User: How can a small protein cover a patch of exposed hydrophobic strands while accommodating the charged residues around it? My target is a TRAM domain-containing protein from Methanosarcinaceae, and my minibinder has 68 residues, forming two helices joined by a long loop.

Target: MAEVNESDRFECVIVNVFDKGMWKGVVVEEVRSGGRVYFGRTKAEGFNYEPGDSLFIGIRPLAYPMEERTMEVILYDGDDNKLDWTYL

Starting binder: ETEKERRKRDAQRELLYLFIEIMEIIAEENGIEGPDGDFKGVKKSKRFEEVIKKIKEGEKKLIKIKNS

This is the structural model for those sequences.
């Protein structure tokens, strides 16, 4: 089980954080590809991350797809807490 | 990492890169520059539909690996 931490997580780095009142907008860059992902409804309460901090991306099928949305892209911290998500 | 875990991670990476690609297509074709992905009302060009098809194929591949 020592390798579970890498099975469905992709390292990313925060490149920008936008303040939106009760929410944050968070742009991350996936380390291997340099591709950027936007998370627009990260809860502002308790959010202490800054550009340069490392987080993790997960991607998985929805348990029950909603119409045109079949995949969930998830932002995690290092303790597997779900910080935000977006749909494909 | 077991072989199954490697195949799962590779399949997830492919899906993630397709997700990044589709968001870029949406931004280019609809003038949206980085909002949350809401696919209602977006232009469904041939380019968009081809990437969506690849995403659905990748989803099936991932489910198959998970169930193997």
């Amino acid at each position: 089980m020592a390798e579970v931490n890498e099975s469905d997580r992709f390292e990313c780095v925060i490149v920008n954080v936008f303040d939106k009142g009760m929410w944050k907008g968070v742009v991350v860059e996936e380390v291997r590809s340099g591709g950027r992902v936007y998370f627009g409804r990260t809860k502002a309460e308790g959010f202490n991350y800054e550009p340069g901090d490392s987080l993790f991306i997960g991607i998985r099928p929805l348990a029950y797809p909603m119409e045109e949305r079949t995949m969930e892209v998830i932002l995690y911290d290092g303790d597997d807490n779900k910080l935000d998500w977006t749909y494909l | 990492e077991t072989e199954k875990e490697r195949r799962k991670r590779d399949a997830q990476r492919e899906l993630l890169y397709l997700f990044i690609e589709i968001m870029e297509i949406i931004a280019e074709e609809n003038g949206i520059e980085g909002p949350d992905g809401d696919f209602k009302g977006v232009k469904k060009s041939k380019r968009f539909e081809e990437v969506i098809k690849k995403i659905k194929e990748g989803e099936k591949k991932l489910i198959k690996i998970k169930n193997s």

Expert: It has to fit nonpolar side chains against that surface without stripping water from charges that have no partner. All the structures and binding effects here are computed, not measured, and may be mistaken.

User: What happens if the binder takes arginine 13 to tryptophan and leucine 16 to valine?

Expert: Both sit in the first helix against target Phe10, with Arg13 also meeting target Arg32 and Leu16 meeting target Ile57. The mutant is predicted to bind much more weakly, and no reliable bound arrangement emerges. The bulky ring or the shorter valine may spoil the fit, but their effects cannot be separated.

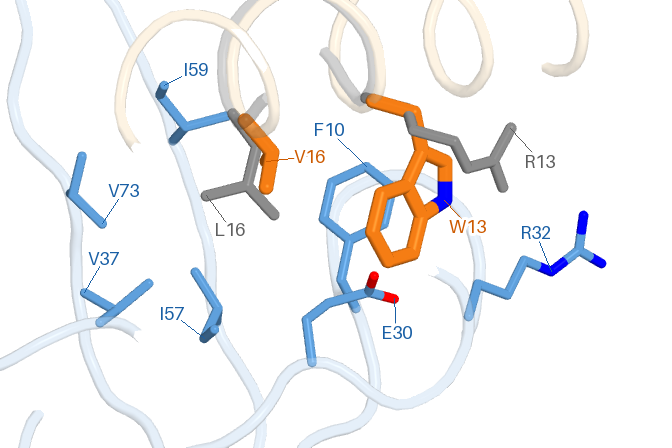
Arginine 13 to tryptophan and leucine 16 to valine, overlaid on the earlier pose, with old side chains gray, new ones orange and target residues including Phe10 and Ile57 blue. Only one of the repeated predictions is pictured each time, with dashes for its possible hydrogen bonds; the discussion ignores those that don't recur across predictions.

User: What about tyrosine 17 to asparagine, phenylalanine 19 to tyrosine and lysine 44 to histidine?

Expert: In the first helix, Tyr17 touches target Ser33, and Phe19 covers target Val37, Val73, Thr86 and Leu88. The loop's Lys44 pairs with target Glu68. The modelled interaction gets stronger, making this the best design so far. Tyr19 keeps the ring's contacts, while Asn17 and His44 have no steady partners. Target Glu30 gains a salt bridge with binder Arg13 and contact with binder Leu16, which may explain the benefit.

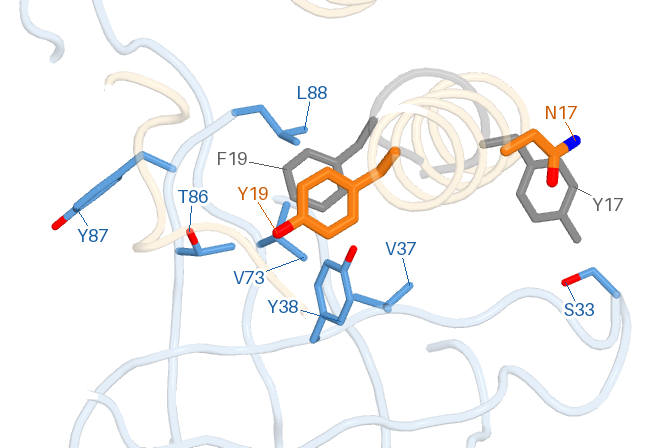
Tyrosine 17 to asparagine and phenylalanine 19 to tyrosine near target Ser33, Val37 and Leu88.

User: From there, arginine 13 to lysine, methionine 23 to valine and glutamate 33 to valine?

Expert: Arg13 contacts target Phe10, Glu30 and Arg32, while Met23 rests on target Tyr38, which Glu33 grazes. This combination is predicted to be severely damaging, leaving the binder's placement uncertain. Lysine may not reproduce the contacts of arginine's flat guanidinium group, though either valine could contribute.

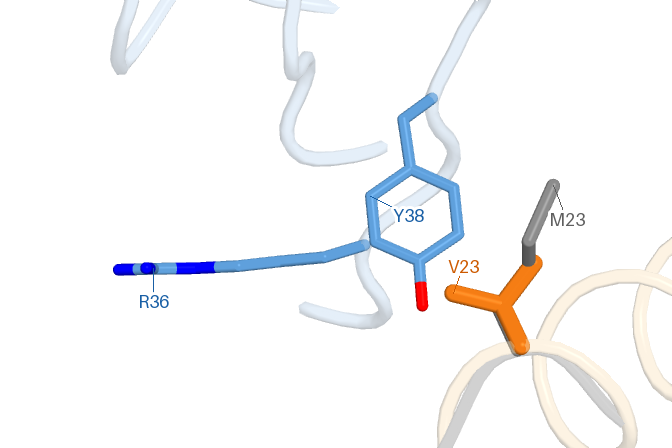
Methionine 23 to valine, overlaid on the earlier pose beside target Arg36 and Tyr38.

User: And isoleucine 20 to leucine alone?

Expert: Ile20, in the first helix, lies over target Gly35. The mutation is predicted to weaken binding. Leucine still reaches that glycine, but binder Met23 and Pro35 lose target Tyr38. Glycine lets the helix approach closely, so different branching may displace neighbouring residues.

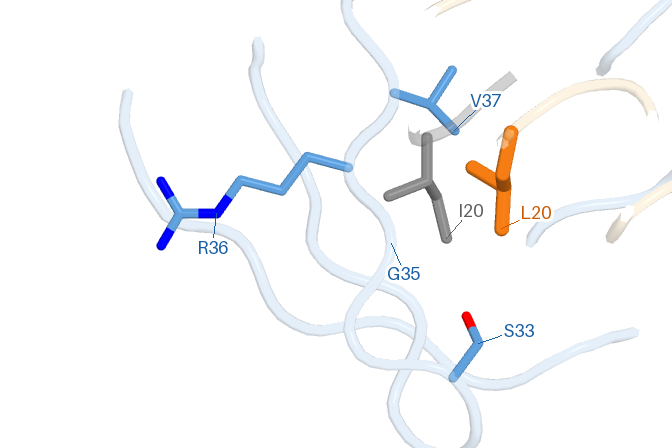
Isoleucine 20 to leucine near target Gly35 and Val37.

User: How do aspartate 36 to serine and glycine 37 to proline fare?

Expert: These loop residues only brush the target, Asp36 at Gly40 and Arg41, Gly37 at Arg41 and Thr86. The pair is predicted to be tolerated, without a gain, and is not kept. Ser36 has no stable contact and Pro37 skims target Gly40, so little seems to change hands.

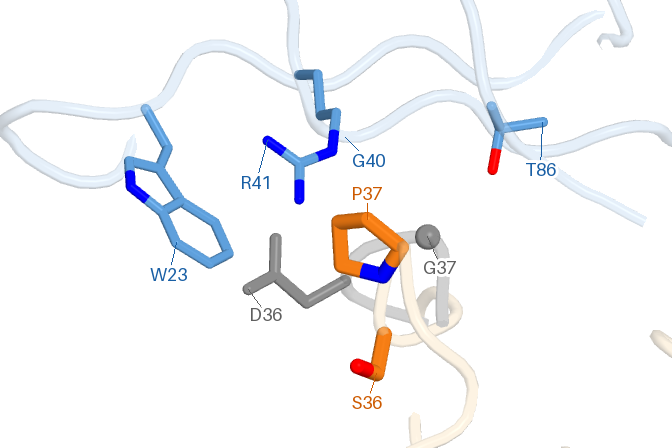
Aspartate 36 to serine and glycine 37 to proline near target Gly40 and Arg41.

User: What of leucine 16 to methionine, methionine 23 to histidine and leucine 62 to methionine?

Expert: Leu16 touches target Phe10 and Glu30, Met23 target Tyr38, and the second helix's Leu62 target Met71. The modelled interaction gets weaker. Met16 adds target Ile57 and Ile59, and His23 adds target Val37, but Met62 disengages. That loss, or burial of a polar histidine, may outweigh the extra contacts.

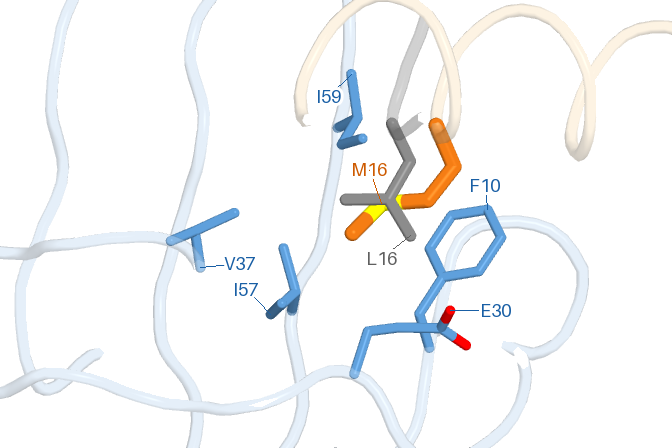
Leucine 16 to methionine among target Phe10, Glu30, Ile57 and Ile59.

User: Suppose the mutations are arginine 9 to lysine, arginine 13 to lysine and glutamate 33 to glutamine?

Expert: Arg9 meets target Ser7, Arg13 bridges to target Glu30 beside Phe10 and Arg32, and Glu33 lightly touches target Tyr38. This mutant is predicted to bind far more weakly, with no dependable placement. Both mutants carrying Lys13 fare badly, suggesting that charge alone is insufficient there, although neither isolates it.

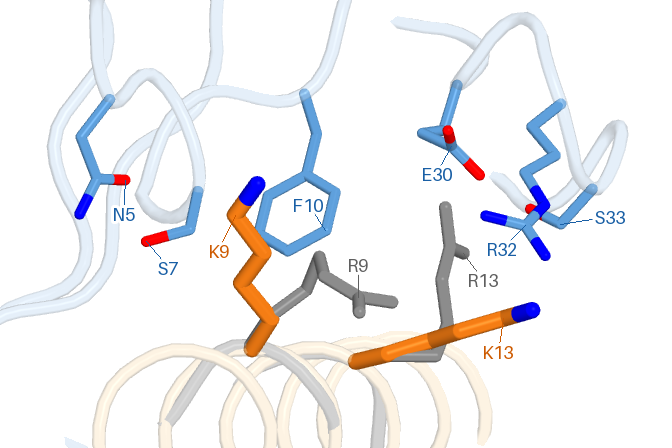
Arginine 9 to lysine and arginine 13 to lysine, overlaid on the earlier pose near target Ser7, Phe10 and Glu30.

User: And glutamate 5 to arginine, leucine 16 to tyrosine and lysine 66 to tyrosine?

Expert: Glu5 has no regular partner, Leu16 sits against target Phe10 and Glu30, and Lys66 touches target Pro61. The set is predicted to weaken binding greatly. Its contacts are too uncertain to interpret, but tyrosine may be too large for position 16.

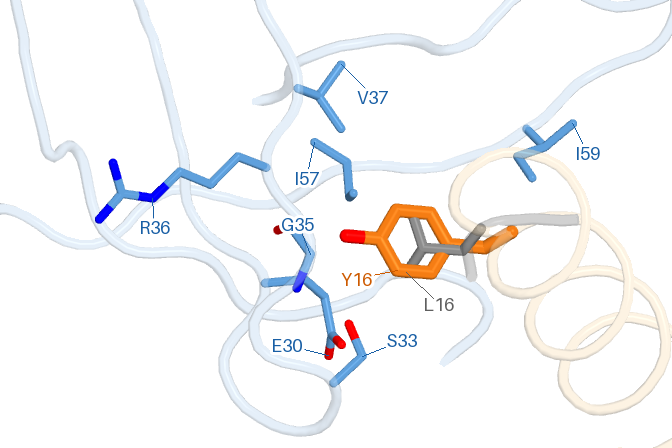
Leucine 16 to tyrosine near target Glu30, Val37 and Ile57.

User: What does aspartate 36 to phenylalanine do?

Expert: Asp36 only grazes target Gly40 and Arg41. Predicted binding is essentially unchanged, so the best design so far stands. The ring finds target Tyr38 and binder Ile55 gains target Leu88, while binder Gln12 loses target Phe10, perhaps cancelling the benefit.

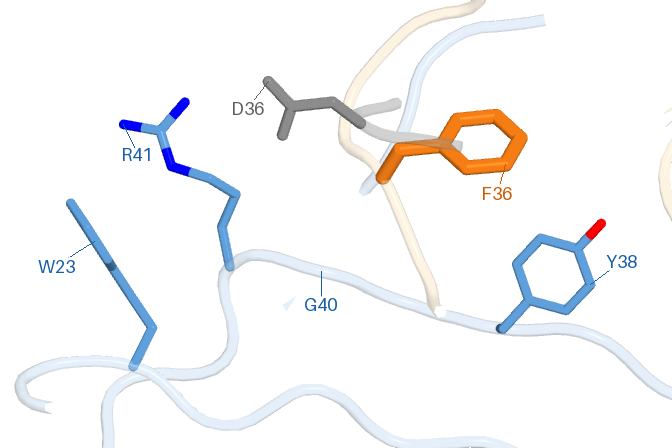
Aspartate 36 to phenylalanine near target Tyr38, Gly40 and Arg41.

User: How about glutamine 12 to lysine?

Expert: Gln12, in the first helix, touches target Phe10 and hydrogen-bonds to the backbone of target Asp8 and Ile59. Lysine is predicted to be neutral and is not retained. It keeps the Phe10 contact and Ile59 bond, and forms a salt bridge with Asp8, plausibly an even trade for the lost hydrogen bond.

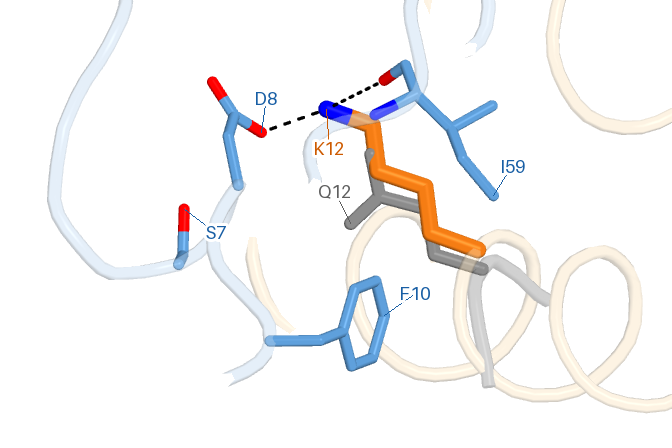
Glutamine 12 to lysine beside target Asp8, Phe10 and Ile59.

User: Glycine 34 to methionine with proline 35 to valine?

Expert: In the loop, Pro35 rests on target Tyr38, which Gly34 hardly reaches. The modelled interaction stays about the same, and neither mutation carries forward. Val35 appears to substitute for proline against that ring, while Met34 finds no lasting partner. A new salt bridge between binder Lys8 and target Asp8 brings no evident benefit.

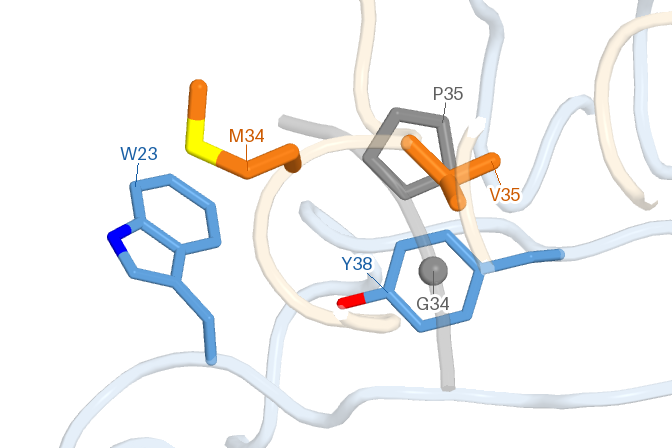
Glycine 34 to methionine and proline 35 to valine near target Trp23 and Tyr38.

User: What about glycine 34 to glutamate with aspartate 36 to phenylalanine?

Expert: Gly34 skims target Tyr38, and Asp36 skims target Gly40 and Arg41. The pair is predicted to be advantageous, and both are kept. Glu34 lies against target Phe18 and Tyr38, while Phe36 settles among target Phe18, Gly25, Val27, Tyr38, Phe39 and Gly40. Since Phe36 alone makes no difference, replacing the flexible glycine may shape the loop so that the ring can bury itself. Glu34 is not tested alone.

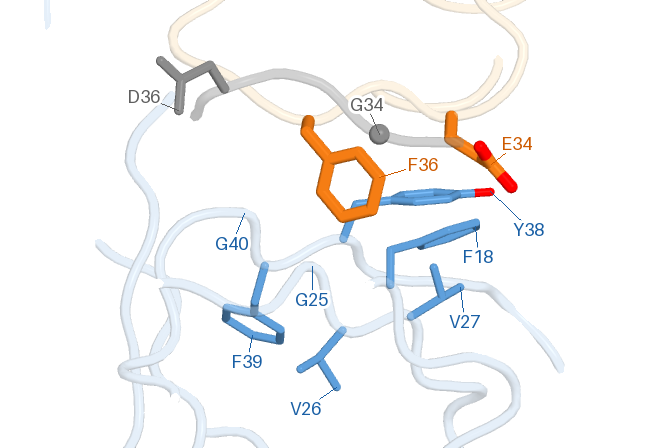
Glycine 34 to glutamate and aspartate 36 to phenylalanine near target Phe18, Val27 and Tyr38.

User: On that background, methionine 23 to leucine?

Expert: Met23 has now lost target Tyr38 and only brushes target Leu88. The mutant is predicted to bind more tightly and becomes the best design so far. Leu23 restores the Tyr38 contact, probably because its compact, less flexible side chain fits beside the remodelled loop.

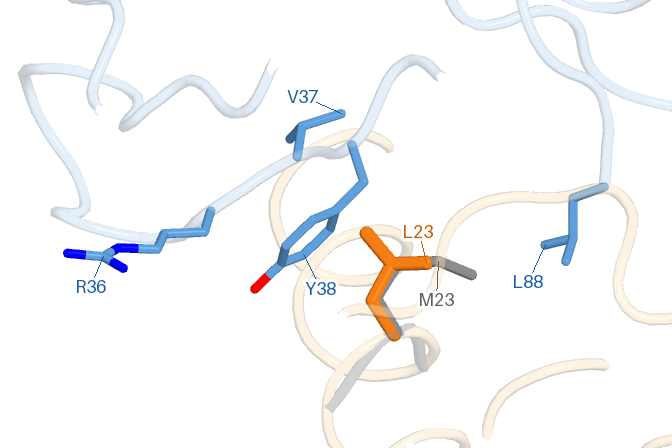
Methionine 23 to leucine near target Val37, Tyr38 and Leu88.

User: What follows from arginine 9 to methionine, isoleucine 20 to phenylalanine and proline 35 to serine?

Expert: Arg9 currently has no steady contact, Ile20 covers target Gly35, and Pro35 meets target Tyr38. The modelled interaction gets much weaker. Met9 reaches target Ser7, and Phe20 spreads across target Glu30, Ser33 and Gly35 through Val37. However, binder Ser35 and Leu23 are off Tyr38, and binder Gln12 loses target Phe10 and its bond to Ile59. The larger ring may wedge the helix out of position.

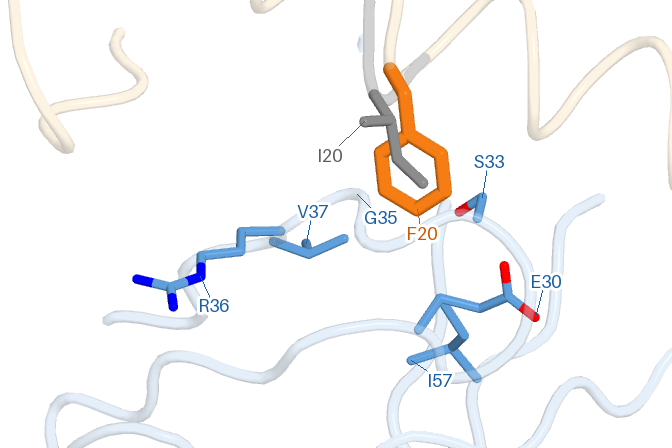
Isoleucine 20 to phenylalanine near target Glu30, Gly35 and Val37.

User: And glutamate 5 to asparagine, isoleucine 22 to aspartate and phenylalanine 36 to leucine?

Expert: Glu5 lacks a stable partner, Ile22 touches target Leu88, and Phe36 occupies the patch around target Phe18 and Tyr38. These mutations are predicted to be very damaging, and no convincing complex forms. Placing a charge against leucine and removing the aromatic ring are both plausible causes.

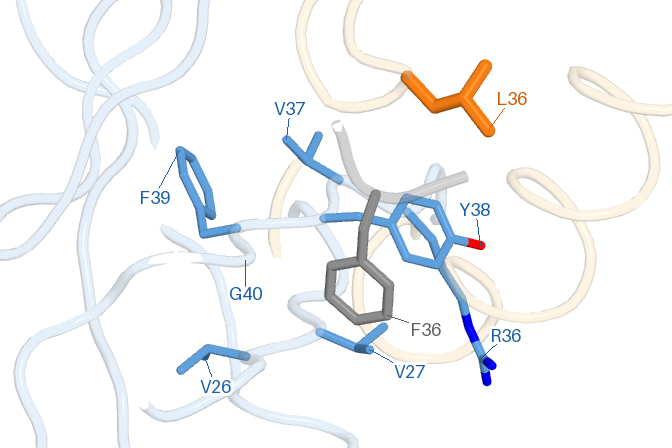
Phenylalanine 36 to leucine, overlaid on the earlier pose near target Val27 and Tyr38.

User: How about glycine 37 to alanine, glutamate 59 to aspartate and leucine 62 to isoleucine?

Expert: Gly37 grazes target Thr86 and Tyr87. In the second helix, Glu59 and Leu62 touch target Pro61, and Glu59 hydrogen-bonds to target Thr70. The mutant is predicted to bind more weakly. Both Pro61 contacts survive, but the shorter Asp59 misses Thr70, and binder Leu23, Glu34 and Pro35 lose target Tyr38, possibly because alanine shifts the loop.

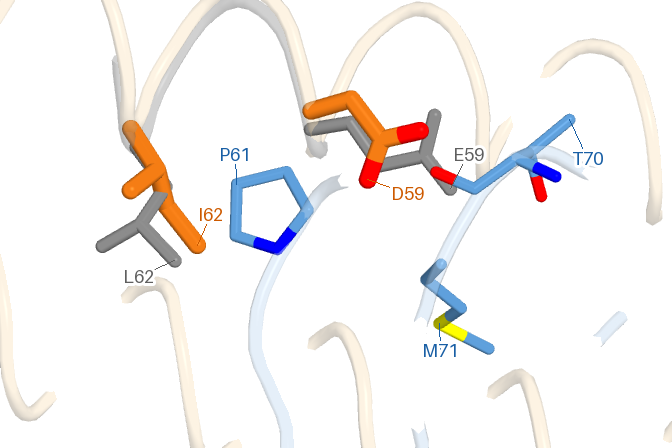
Glutamate 59 to aspartate and leucine 62 to isoleucine near target Pro61, Thr70 and Met71.

User: What about asparagine 17 to tyrosine, isoleucine 22 to leucine and glutamate 59 to valine?

Expert: Asn17 just reaches target Ser33, Ile22 meets target Leu88, and Glu59 contacts target Pro61 and Thr70. Together the mutations are predicted to strengthen binding, and all are kept. Tyr17 rests on Ser33 and hydrogen-bonds to target Glu30, Leu22 holds Leu88, and Val59 adds target Met71 while giving up the Thr70 hydrogen bond. Better nonpolar packing may outweigh the lost salt bridges from binder Arg13 and Asp38 to target Glu30 and Arg69, though no single mutation can be credited.

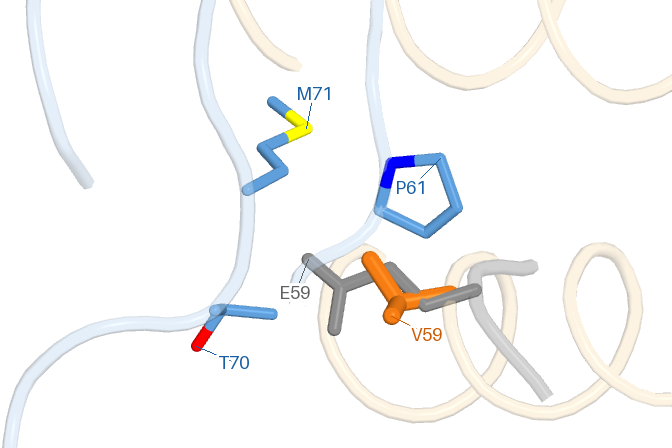
Glutamate 59 to valine beside target Pro61, Thr70 and Met71.

User: Which design is best overall?

Expert: That mutant, which is predicted to bind far more tightly than the start, with a confidently modelled interface. It differs by Tyr19, Leu22, Leu23, Glu34, Phe36, His44 and Val59, with position 17 back to tyrosine.

Final binder: ETEKERRKRDAQRELLYLYIELLEIIAEENGIEEPFGDFKGVKHSKRFEEVIKKIKEGVKKLIKIKNS

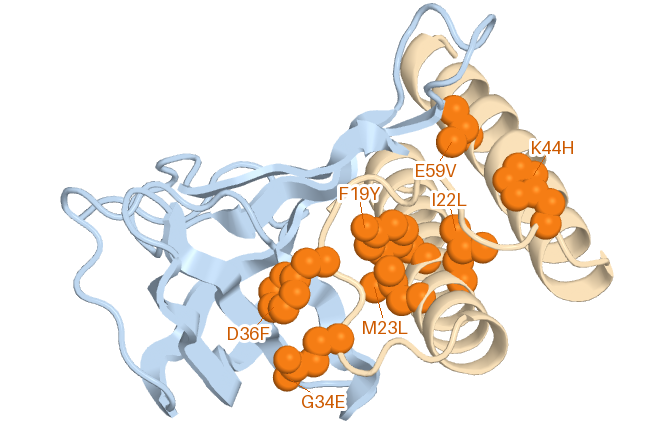
The final complex, with the target pale blue, the binder pale orange and side chains differing from the start as orange spheres.

User: So what does this target want from a binder?

Expert: The predictions favor a first helix with medium-sized aliphatic side chains: Leu16 against target Phe10 and Ile57, Ile20 over target Gly35, Leu22 on target Leu88, and Leu23 on target Tyr38. An aromatic ring at binder position 19 covers target Val37 and Val73. At the polar rim, they favor a hydrogen-bond donor at position 12 for the target Ile59 backbone, Arg13 beside target Phe10, and Tyr17 reaching target Glu30.

In the loop, they favor Phe36 together with Glu34 around target Phe18 and Tyr38, with proline or valine between them. The second helix offers nonpolar Ile55, Val59 and Leu62 to the surface formed by target Leu88, Met71 and Pro61.

They disfavor leucine at binder position 20. Less certainly, because these come with other mutations, they also argue against replacing Arg13, putting large rings at 16 or 20, placing a charge at 22, or shrinking Phe36.